# Nanobody mutations at a helical surface of ComFB

The target was the competence protein ComFB from Bacillota, or possibly a single domain of it. The binder, a 121-residue nanobody, was modelled against a helical surface that offered both charged and nonpolar side chains.

Target sequence: MAIEDRMYDFSVRIAEIVRYLKENDSGFPLCDKLLDCVISAGIFIRKDNYQEAADNLQQISYILEMAVKSGYLTERQSQPILSDCHELLTAVTDAKQ

Starting nanobody sequence: EVQLLESGGGLVQPGGSLRLSCAASGFSIGDYDMYWVRQAPGKGPEWVSTIWAIDDKTYYADSVKGRFTISRDNSKNTLYLQMNSLRAEDTAVYYCAKDKDNFGLDDLDYRGQGTLVTVSS

Folding the sequences together gives this model.
Amino acid sequence: MAIEDRMYDFSVRIAEIVRYLKENDSGFPLCDKLLDCVISAGIFIRKDNYQEAADNLQQISYILEMAVKSGYLTERQSQPILSDCHELLTAVTDAKQ
Amino acid sequence: EVQLLESGGGLVQPGGSLRLSCAASGFSIGDYDMYWVRQAPGKGPEWVSTIWAIDDKTYYADSVKGRFTISRDNSKNTLYLQMNSLRAEDTAVYYCAKDKDNFGLDDLDYRGQGTLVTVSS
């Protein structure tokens, strides 16, 4: 699967996680930033700006880890998306070269 | 009615292997994300592994990566967990579970009694 298609599928899954996080009573406060990062990563991949895409993917990973440590997501809920984020980050890093 | 029947547990020495099975009825196992969860004595449930319905992509807890493999056979409506290089900390009752359609974001649905795995010298 091409990196742009993988990024799009990842973005859809981030949108679902954000919907879940917003529907909880407390609401995870970094949801809007998470969406901004995933949109930016997708746009930078389309522009072949892999450095900026990687920077945004790293922010997504960090924000999701914060959601887990703060109790908004469990390990079960987050591990699939975190794993796919790391795979994308690797693919983007390899494409820089 | 939805039912899950776990089997294949037993007593095994450290470094050994077991293969767990989960026979499903009342639904088609290929239509749902499926999970293995374990519960050690006196502890809460711990997620072990996931297999997704849409593409069969698999995910594992860090504690079992490289040692455990989740799979399923849709023609037999059965989920499997191959466990290799077993350690004492893998001792637990193992349950399979299904999701309610939300990418693992909803609570898991447990319908079986589980199968006991004991890893001891």

Residues were numbered sequentially along each chain, not by an antibody scheme. The site drew on two stretches of the target, Arg13 to Tyr20 and Glu75 to Glu87, which faced the nanobody's three binding loops (CDR1 to CDR3) and part of its framework. All structures and outcomes came from computational prediction, not from an assay. Each variant was built on and compared with the current lead, initially the starting design, and all mutations were in the binder.

## Ser59, Phe105 and Gln107

The binder was altered by serine in place of Tyr59 in CDR2 and, in CDR3, phenylalanine in place of Leu105 and glutamine in place of Asp107. Tyr59 had packed against target Pro80, Ser83 and Asp84, hydrogen bonding to the last. Leu105 had nestled among target Ile17, Tyr20 and Gln77, with a backbone hydrogen bond to Gln77, while Asp107 had grazed target Arg76.

The predicted grip was greatly loosened. The variant could not be placed reliably, so no new contacts explained the loss.

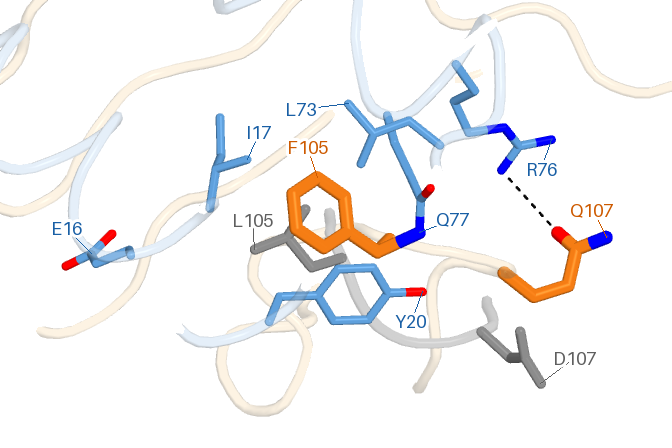
Phenylalanine in place of Leu105 and glutamine in place of Asp107 near target Ile17, Tyr20 and Arg76, with old side chains gray, new ones orange and target residues blue. In every panel, a dashed line is a polar contact in that particular model; the text goes by what most predictions agree on, which may be fewer bonds.

## Trp59, Glu106 and Lys108

This variant had tryptophan in place of Tyr59, glutamate in place of Asp106 and lysine in place of Leu108. Tyr59 had lain against target Pro80, Ser83 and Asp84. In CDR3, Asp106 had held target Arg76 through a backbone hydrogen bond, and Leu108 had leaned on the same arginine.

For predicted binding, the set was detrimental. No dependable pose emerged, although a lysine beside an arginine might have introduced charge repulsion.

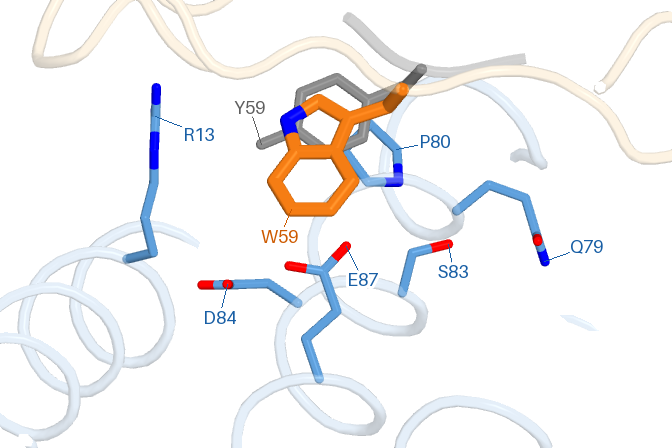
Tryptophan in place of Tyr59, with target Pro80, Ser83 and Asp84.

## Tyr52, Asn55 and Glu99

CDR2 received tyrosine in place of Trp52 and asparagine in place of Asp55, and CDR3 received glutamate in place of Asp99. Only Trp52 had made a steady contact, against target Pro80.

The mutations were predicted to render the binder less potent than the current lead. In a shifted pose, Tyr52 met target Arg13 and Pro80, binder Asp33 formed a salt bridge with Arg13, and binder Phe103 moved from target Glu16 to Tyr20 and Gln77. Binder Gly104 lost its backbone hydrogen bond to target Arg76, and Leu105 left target Ile17. These losses may have outweighed the gains.

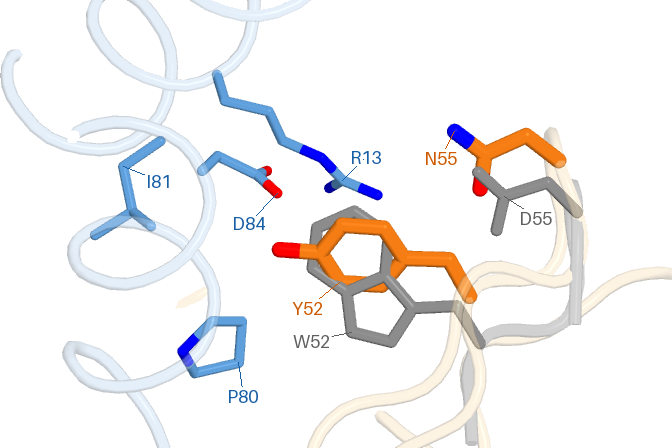
Tyrosine in place of Trp52 and asparagine in place of Asp55, with target Arg13 and Pro80.

## Asp52, Leu59 and Tyr102

The mutations were aspartate in place of Trp52, leucine in place of Tyr59 and tyrosine in place of Asn102. Both original rings had rested on target Pro80, while Asn102 in CDR3 had brushed target Glu16 and Tyr20.

Grafting these onto the current lead sharply loosened its modelled grip. The geometry was uncertain, but removing two aromatic faces from a proline, which packs well against such rings, was a plausible cause.

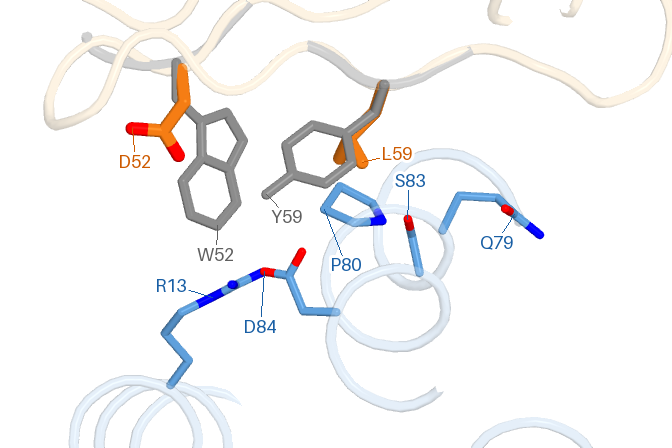
Leucine in place of Tyr59 and aspartate in place of Trp52, overlaid on the earlier pose near target Pro80 and Asp84.

## Lys59, Trp103 and Lys104

Lysine in place of Tyr59 accompanied tryptophan in place of Phe103 and lysine in place of Gly104. Tyr59 had covered the patch around target Ser83, Phe103 had touched target Glu16, and the Gly104 backbone had bonded to target Arg76.

By prediction, this was likely a far poorer binder than the current lead. Without a trustworthy pose, the loss could not be traced to particular contacts.

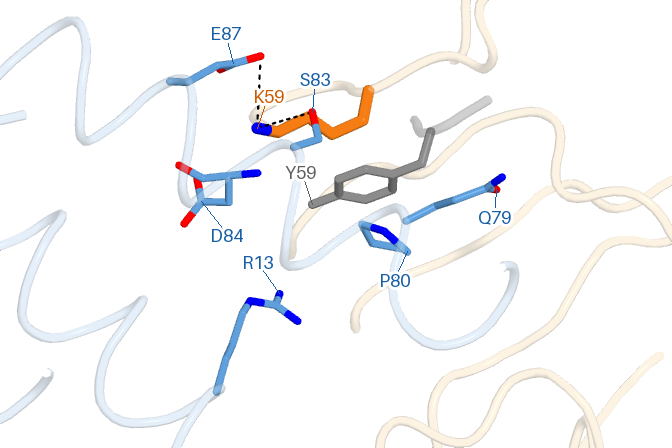
Lysine in place of Tyr59, with target Pro80, Asp84 and Glu87.

## Ser59, Asn104 and Asn108

This variant carried serine in place of Tyr59 and asparagine in place of both Gly104 and Leu108. The tyrosine had contacted target Pro80, Ser83 and Asp84, and the other two had engaged target Arg76.

Relative to the current lead, computed binding deteriorated severely. The binder's placement was unresolved, and disturbing both patches at once may have left too little to anchor it.

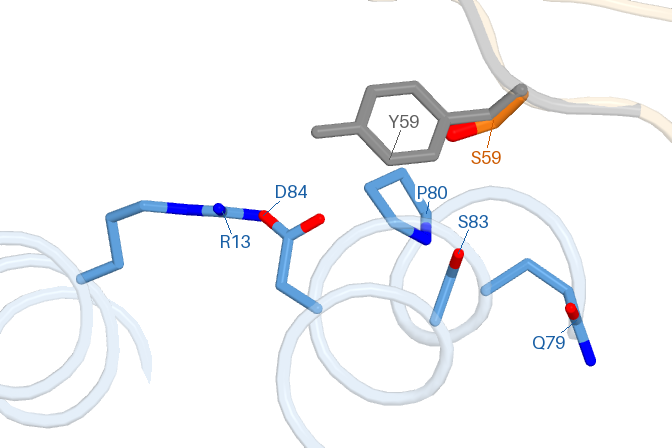
Serine in place of Tyr59, overlaid on the earlier pose near target Pro80, Ser83 and Asp84.

## Ala104, Ile105 and Thr108

CDR3 was altered by alanine in place of Gly104, isoleucine in place of Leu105 and threonine in place of Leu108. Gly104 and Leu108 had engaged target Arg76, and Leu105 had sat among target Ile17, Tyr20 and Gln77.

The predicted grip was thereby loosened. The pose moved: Ala104 only skimmed target Tyr20 and Arg76, Ile105 kept Tyr20 alone, and Thr108 had no steady partner. Binder Asp106 also lost its bond to Arg76, although new contacts formed elsewhere with target Arg13 and Ile17. Added bulk near the backbone may have unseated the loop.

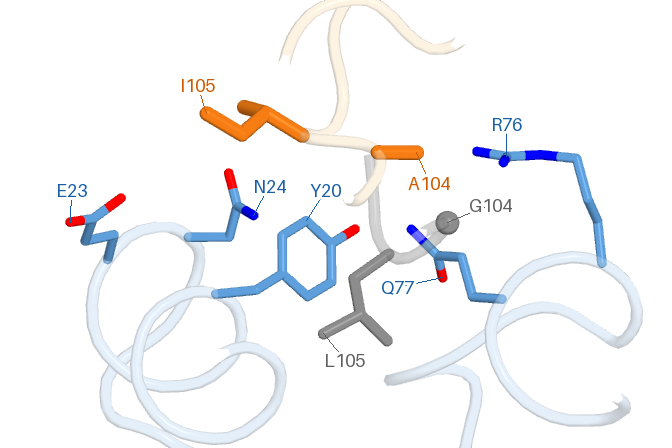
Isoleucine in place of Leu105 and alanine in place of Gly104 near target Tyr20, Arg76 and Gln77, with the old binder overlaid on the new pose.

## Asn32, Thr103 and Gly106

The mutations were asparagine in place of Tyr32, threonine in place of Phe103 and glycine in place of Asp106. Tyr32 in CDR1 had made no steady contact, Phe103 had touched target Glu16, and the Asp106 backbone had bonded to target Arg76.

For predicted binding, the combination was beneficial, and it became the current lead. Neither Asn32 nor Thr103 engaged the target steadily, while Gly106 kept the backbone bond. Glycine may have eased the loop's conformation, but no new contact explained the gain and no single mutation could be credited.

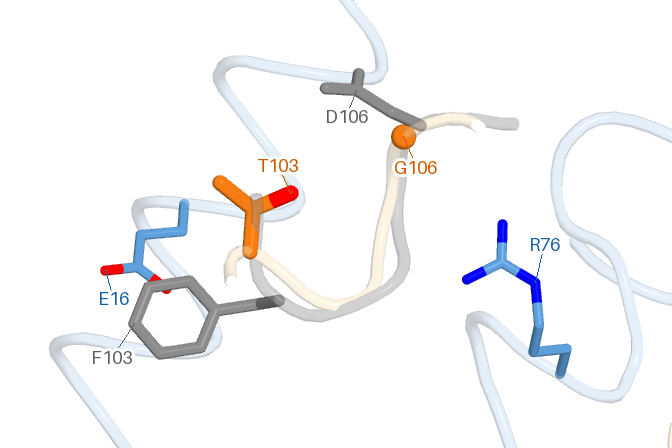
Threonine in place of Phe103 and glycine in place of Asp106, with target Glu16 and Arg76.

## His105, Leu106 and Ile107

CDR3 received histidine in place of Leu105, leucine in place of Gly106 and isoleucine in place of Asp107. Leu105 had packed against target Ile17, Tyr20 and Gln77, Gly106 had bonded to target Arg76, and Asp107 had grazed that arginine.

These were predicted to render the binder far less potent than the current lead. No reliable pose was obtained, though a polar histidine may have suited the leucine's largely nonpolar surroundings poorly.

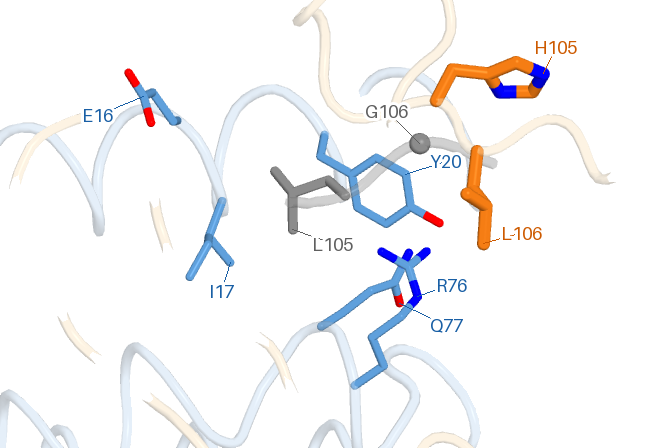
Histidine in place of Leu105 and leucine in place of Gly106, overlaid on the earlier pose near target Ile17, Tyr20 and Arg76.

## Arg105

The sole mutation was arginine in place of Leu105, the residue lodged against target Ile17, Tyr20 and Gln77.

Grafting it onto the current lead greatly loosened the computed grip. The new contacts could not be defined, but the variant isolated the importance of position 105. A long, charged side chain probably could not reproduce leucine's compact hydrophobic packing.

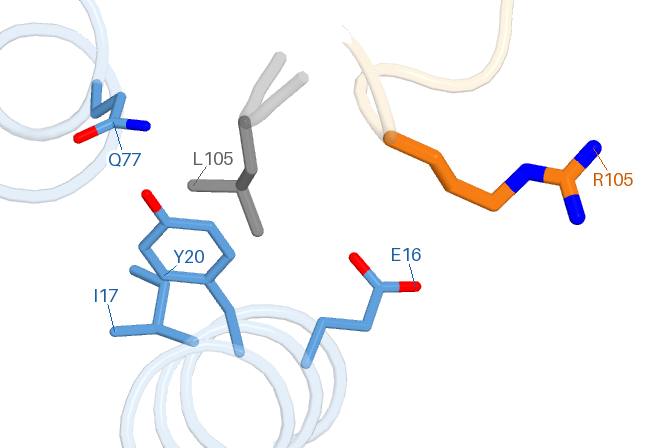
Arginine in place of Leu105, overlaid on the earlier pose near target Glu16, Ile17 and Tyr20.

## Glu99

This variant had only glutamate in place of Asp99, a CDR3 residue with no steady target contact.

By prediction it was likely a better binder, and it became the current lead. Glu99 just reached target Arg76, while binder Tyr59 stopped packing against target Asp84 but kept its hydrogen bond. The extra methylene may have brought the negative charge nearer the arginine. The same mutation had appeared in a poorer variant with Tyr52 and Asn55, suggesting that those companions or the earlier background had masked its value.

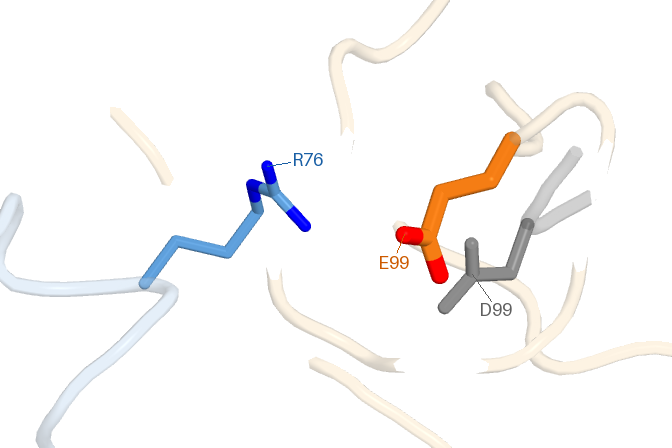
Glutamate in place of Asp99, with target Arg76.

## Glu35

CDR1 received glutamate in place of Tyr35, which had lain against target Arg76.

Relative to the current lead, predicted binding deteriorated sharply, even though Glu35 still packed against Arg76 and added a salt bridge. The aromatic ring may have supported the arginine better, and the ion pair may not have repaid the cost of stripping water from a carboxylate.

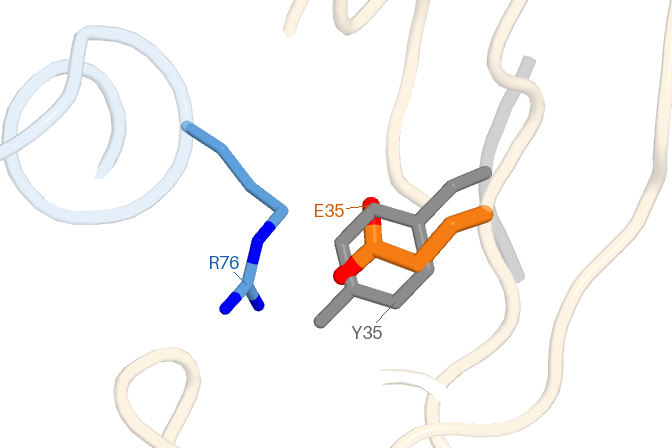
Glutamate in place of Tyr35, with target Arg76.

## His57, Ser59 and Gln105

The binder was altered by histidine in place of Lys57, serine in place of Tyr59 and glutamine in place of Leu105. Lys57 in CDR2 had formed salt bridges with target Asp84 and Glu87. Tyr59 had engaged target Pro80, Ser83 and Asp84, and Leu105 the patch around target Ile17.

The modelled grip was much loosened. No convincing pose remained, plausibly because charge pairing and nonpolar packing were weakened together.

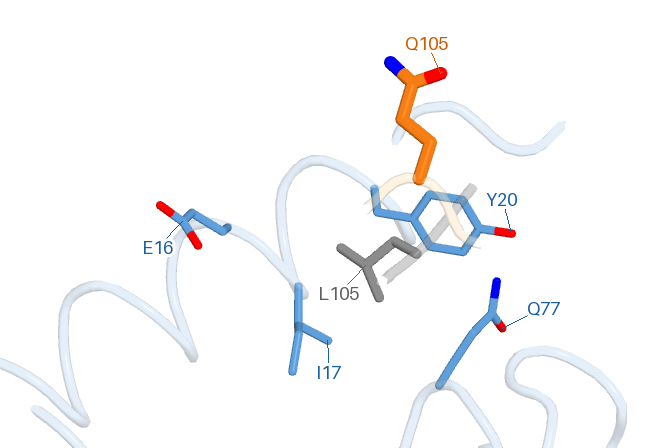
Glutamine in place of Leu105, overlaid on the earlier pose near target Ile17, Tyr20 and Gln77.

## Phe105

Phenylalanine in place of Leu105 was now tested alone. The leucine had contacted target Ile17, Tyr20 and Gln77.

For predicted binding, the mutation was detrimental. Phe105 kept those contacts and the backbone bond while adding target Glu16, and binder Tyr59 regained its packing against target Asp84. The contacts therefore did not explain the loss, though the flat, larger ring may have fitted less well than leucine.

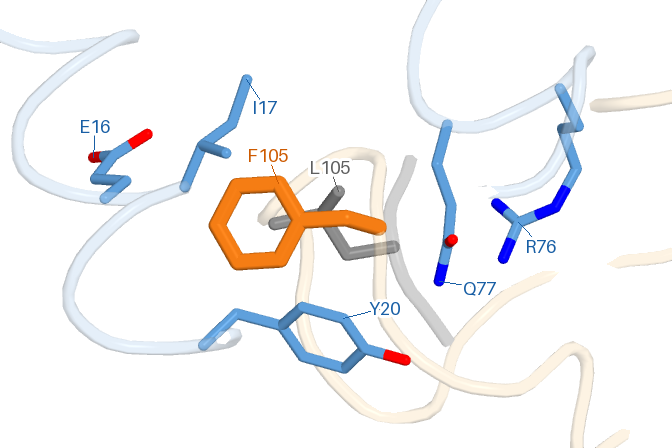
Phenylalanine in place of Leu105, with target Glu16, Ile17, Tyr20 and Gln77.

## Trp50, Val52 and Trp107

This variant combined tryptophan in place of both Thr50 and Asp107 with valine in place of Trp52. Thr50 in CDR2 had lacked a steady partner, Trp52 had rested on target Pro80, and Asp107 had brushed target Arg76.

The set was predicted to render the binder much less potent than the current lead. Its pose was uncertain, so lost packing at the proline and crowding by the new rings both remained possible causes.

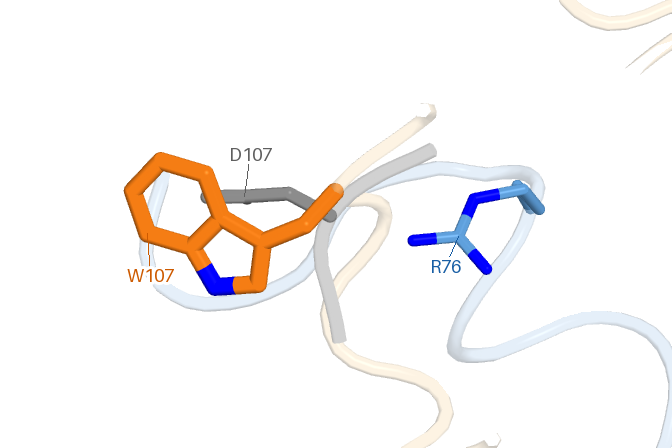
Tryptophan in place of Asp107, overlaid on the earlier pose near target Arg76.

## Gln35, Glu107 and Met108

The mutations were glutamine in place of Tyr35, glutamate in place of Asp107 and methionine in place of Leu108. All three original residues had touched target Arg76, Asp107 only lightly.

Grafting them onto the current lead greatly loosened its predicted grip. In a displaced pose, Gln35 still met Arg76 and Glu107 grazed it, but Met108 made no steady contact. As with Glu35, the result suggested a preference for a ring at position 35, although the lost contact at 108 could also have contributed.

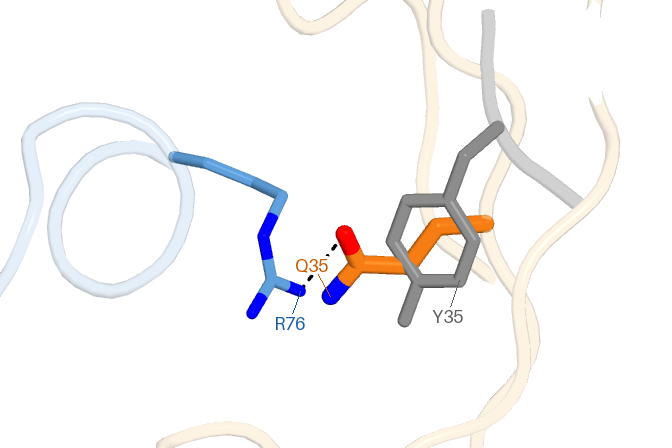
Glutamine in place of Tyr35, with target Arg76.

## Phe35, Pro59 and Phe105

Phenylalanine in place of both Tyr35 and Leu105 accompanied proline in place of Tyr59. Tyr35 had supported target Arg76, Leu105 had met target Ile17, Tyr20 and Gln77, and Tyr59 had engaged target Pro80, Ser83 and Asp84.

By computation, this was likely a far poorer binder than the current lead. It could not be positioned with confidence. Phe105 had been unfavorable alone, and proline may have distorted the CDR2 backbone, so the effect of Phe35 remained unknown.

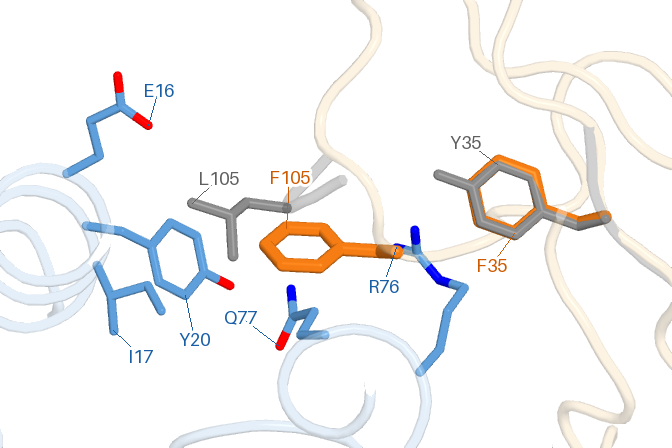
Phenylalanine in place of both Leu105 and Tyr35, overlaid on the earlier pose near target Ile17, Tyr20 and Arg76.

## Glu100, Gly101 and Pro107

CDR3 received glutamate in place of Lys100, glycine in place of Asp101 and proline in place of Asp107. The first two had made no steady contact, and Asp107 had only skimmed target Arg76.

Relative to the current lead, predicted binding improved, and the mutations were kept. Glu100 and Gly101 likewise had no steady partners, and Pro107 merely grazed Arg76, so direct contacts did not explain the gain. Together the mutations may have favored the loop's bound shape.

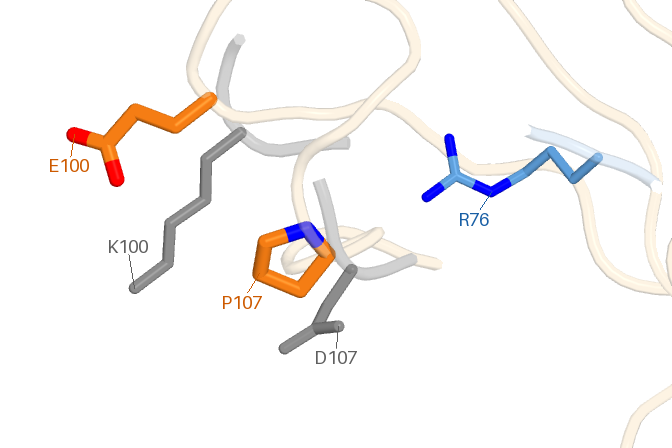
Proline in place of Asp107 and glutamate in place of Lys100, with target Arg76.

## The final design and what the predictions favored

This last variant was the best overall, carrying Asn32, Glu99, Glu100, Gly101, Thr103, Gly106 and Pro107. It was predicted to bind far better than the starting design, with moderate confidence in the modelled interface.

Final nanobody sequence: EVQLLESGGGLVQPGGSLRLSCAASGFSIGDNDMYWVRQAPGKGPEWVSTIWAIDDKTYYADSVKGRFTISRDNSKNTLYLQMNSLRAEDTAVYYCAKEEGNTGLGPLDYRGQGTLVTVSS

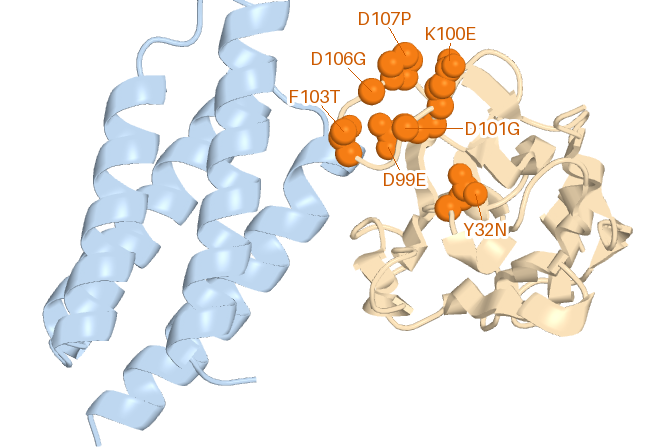
The final complex, with the target pale blue, the binder pale orange and side chains that differ from the start as orange spheres.

The predictions favored a binder that surrounded target Arg76 with aromatic and aliphatic side chains, namely Tyr35, Leu108 and framework Trp47, and with backbone hydrogen bonds from Gly104 and Gly106. Glutamate was preferred to aspartate at nearby binder position 99. Trp47 also packed against target Glu75 and Gln79, and framework Asp62 made a backbone hydrogen bond to Glu75 despite their like charges. Neither framework position was varied.

At target Ile17, Tyr20 and Gln77, the predictions favored leucine at binder position 105. Around target Pro80, they favored retaining the rings of Trp52 and Tyr59, with the positive Lys57 pairing with target Asp84 and Glu87, although these three binder residues were changed only alongside others.

The changes to avoid, by prediction, were arginine or phenylalanine at binder position 105, glutamate at 35, and combinations that replaced the CDR2 aromatic residues. An added contact or salt bridge did not ensure improvement. The predicted gains came from variants that preserved the central contacts and adjusted the residues around them, mostly in CDR3.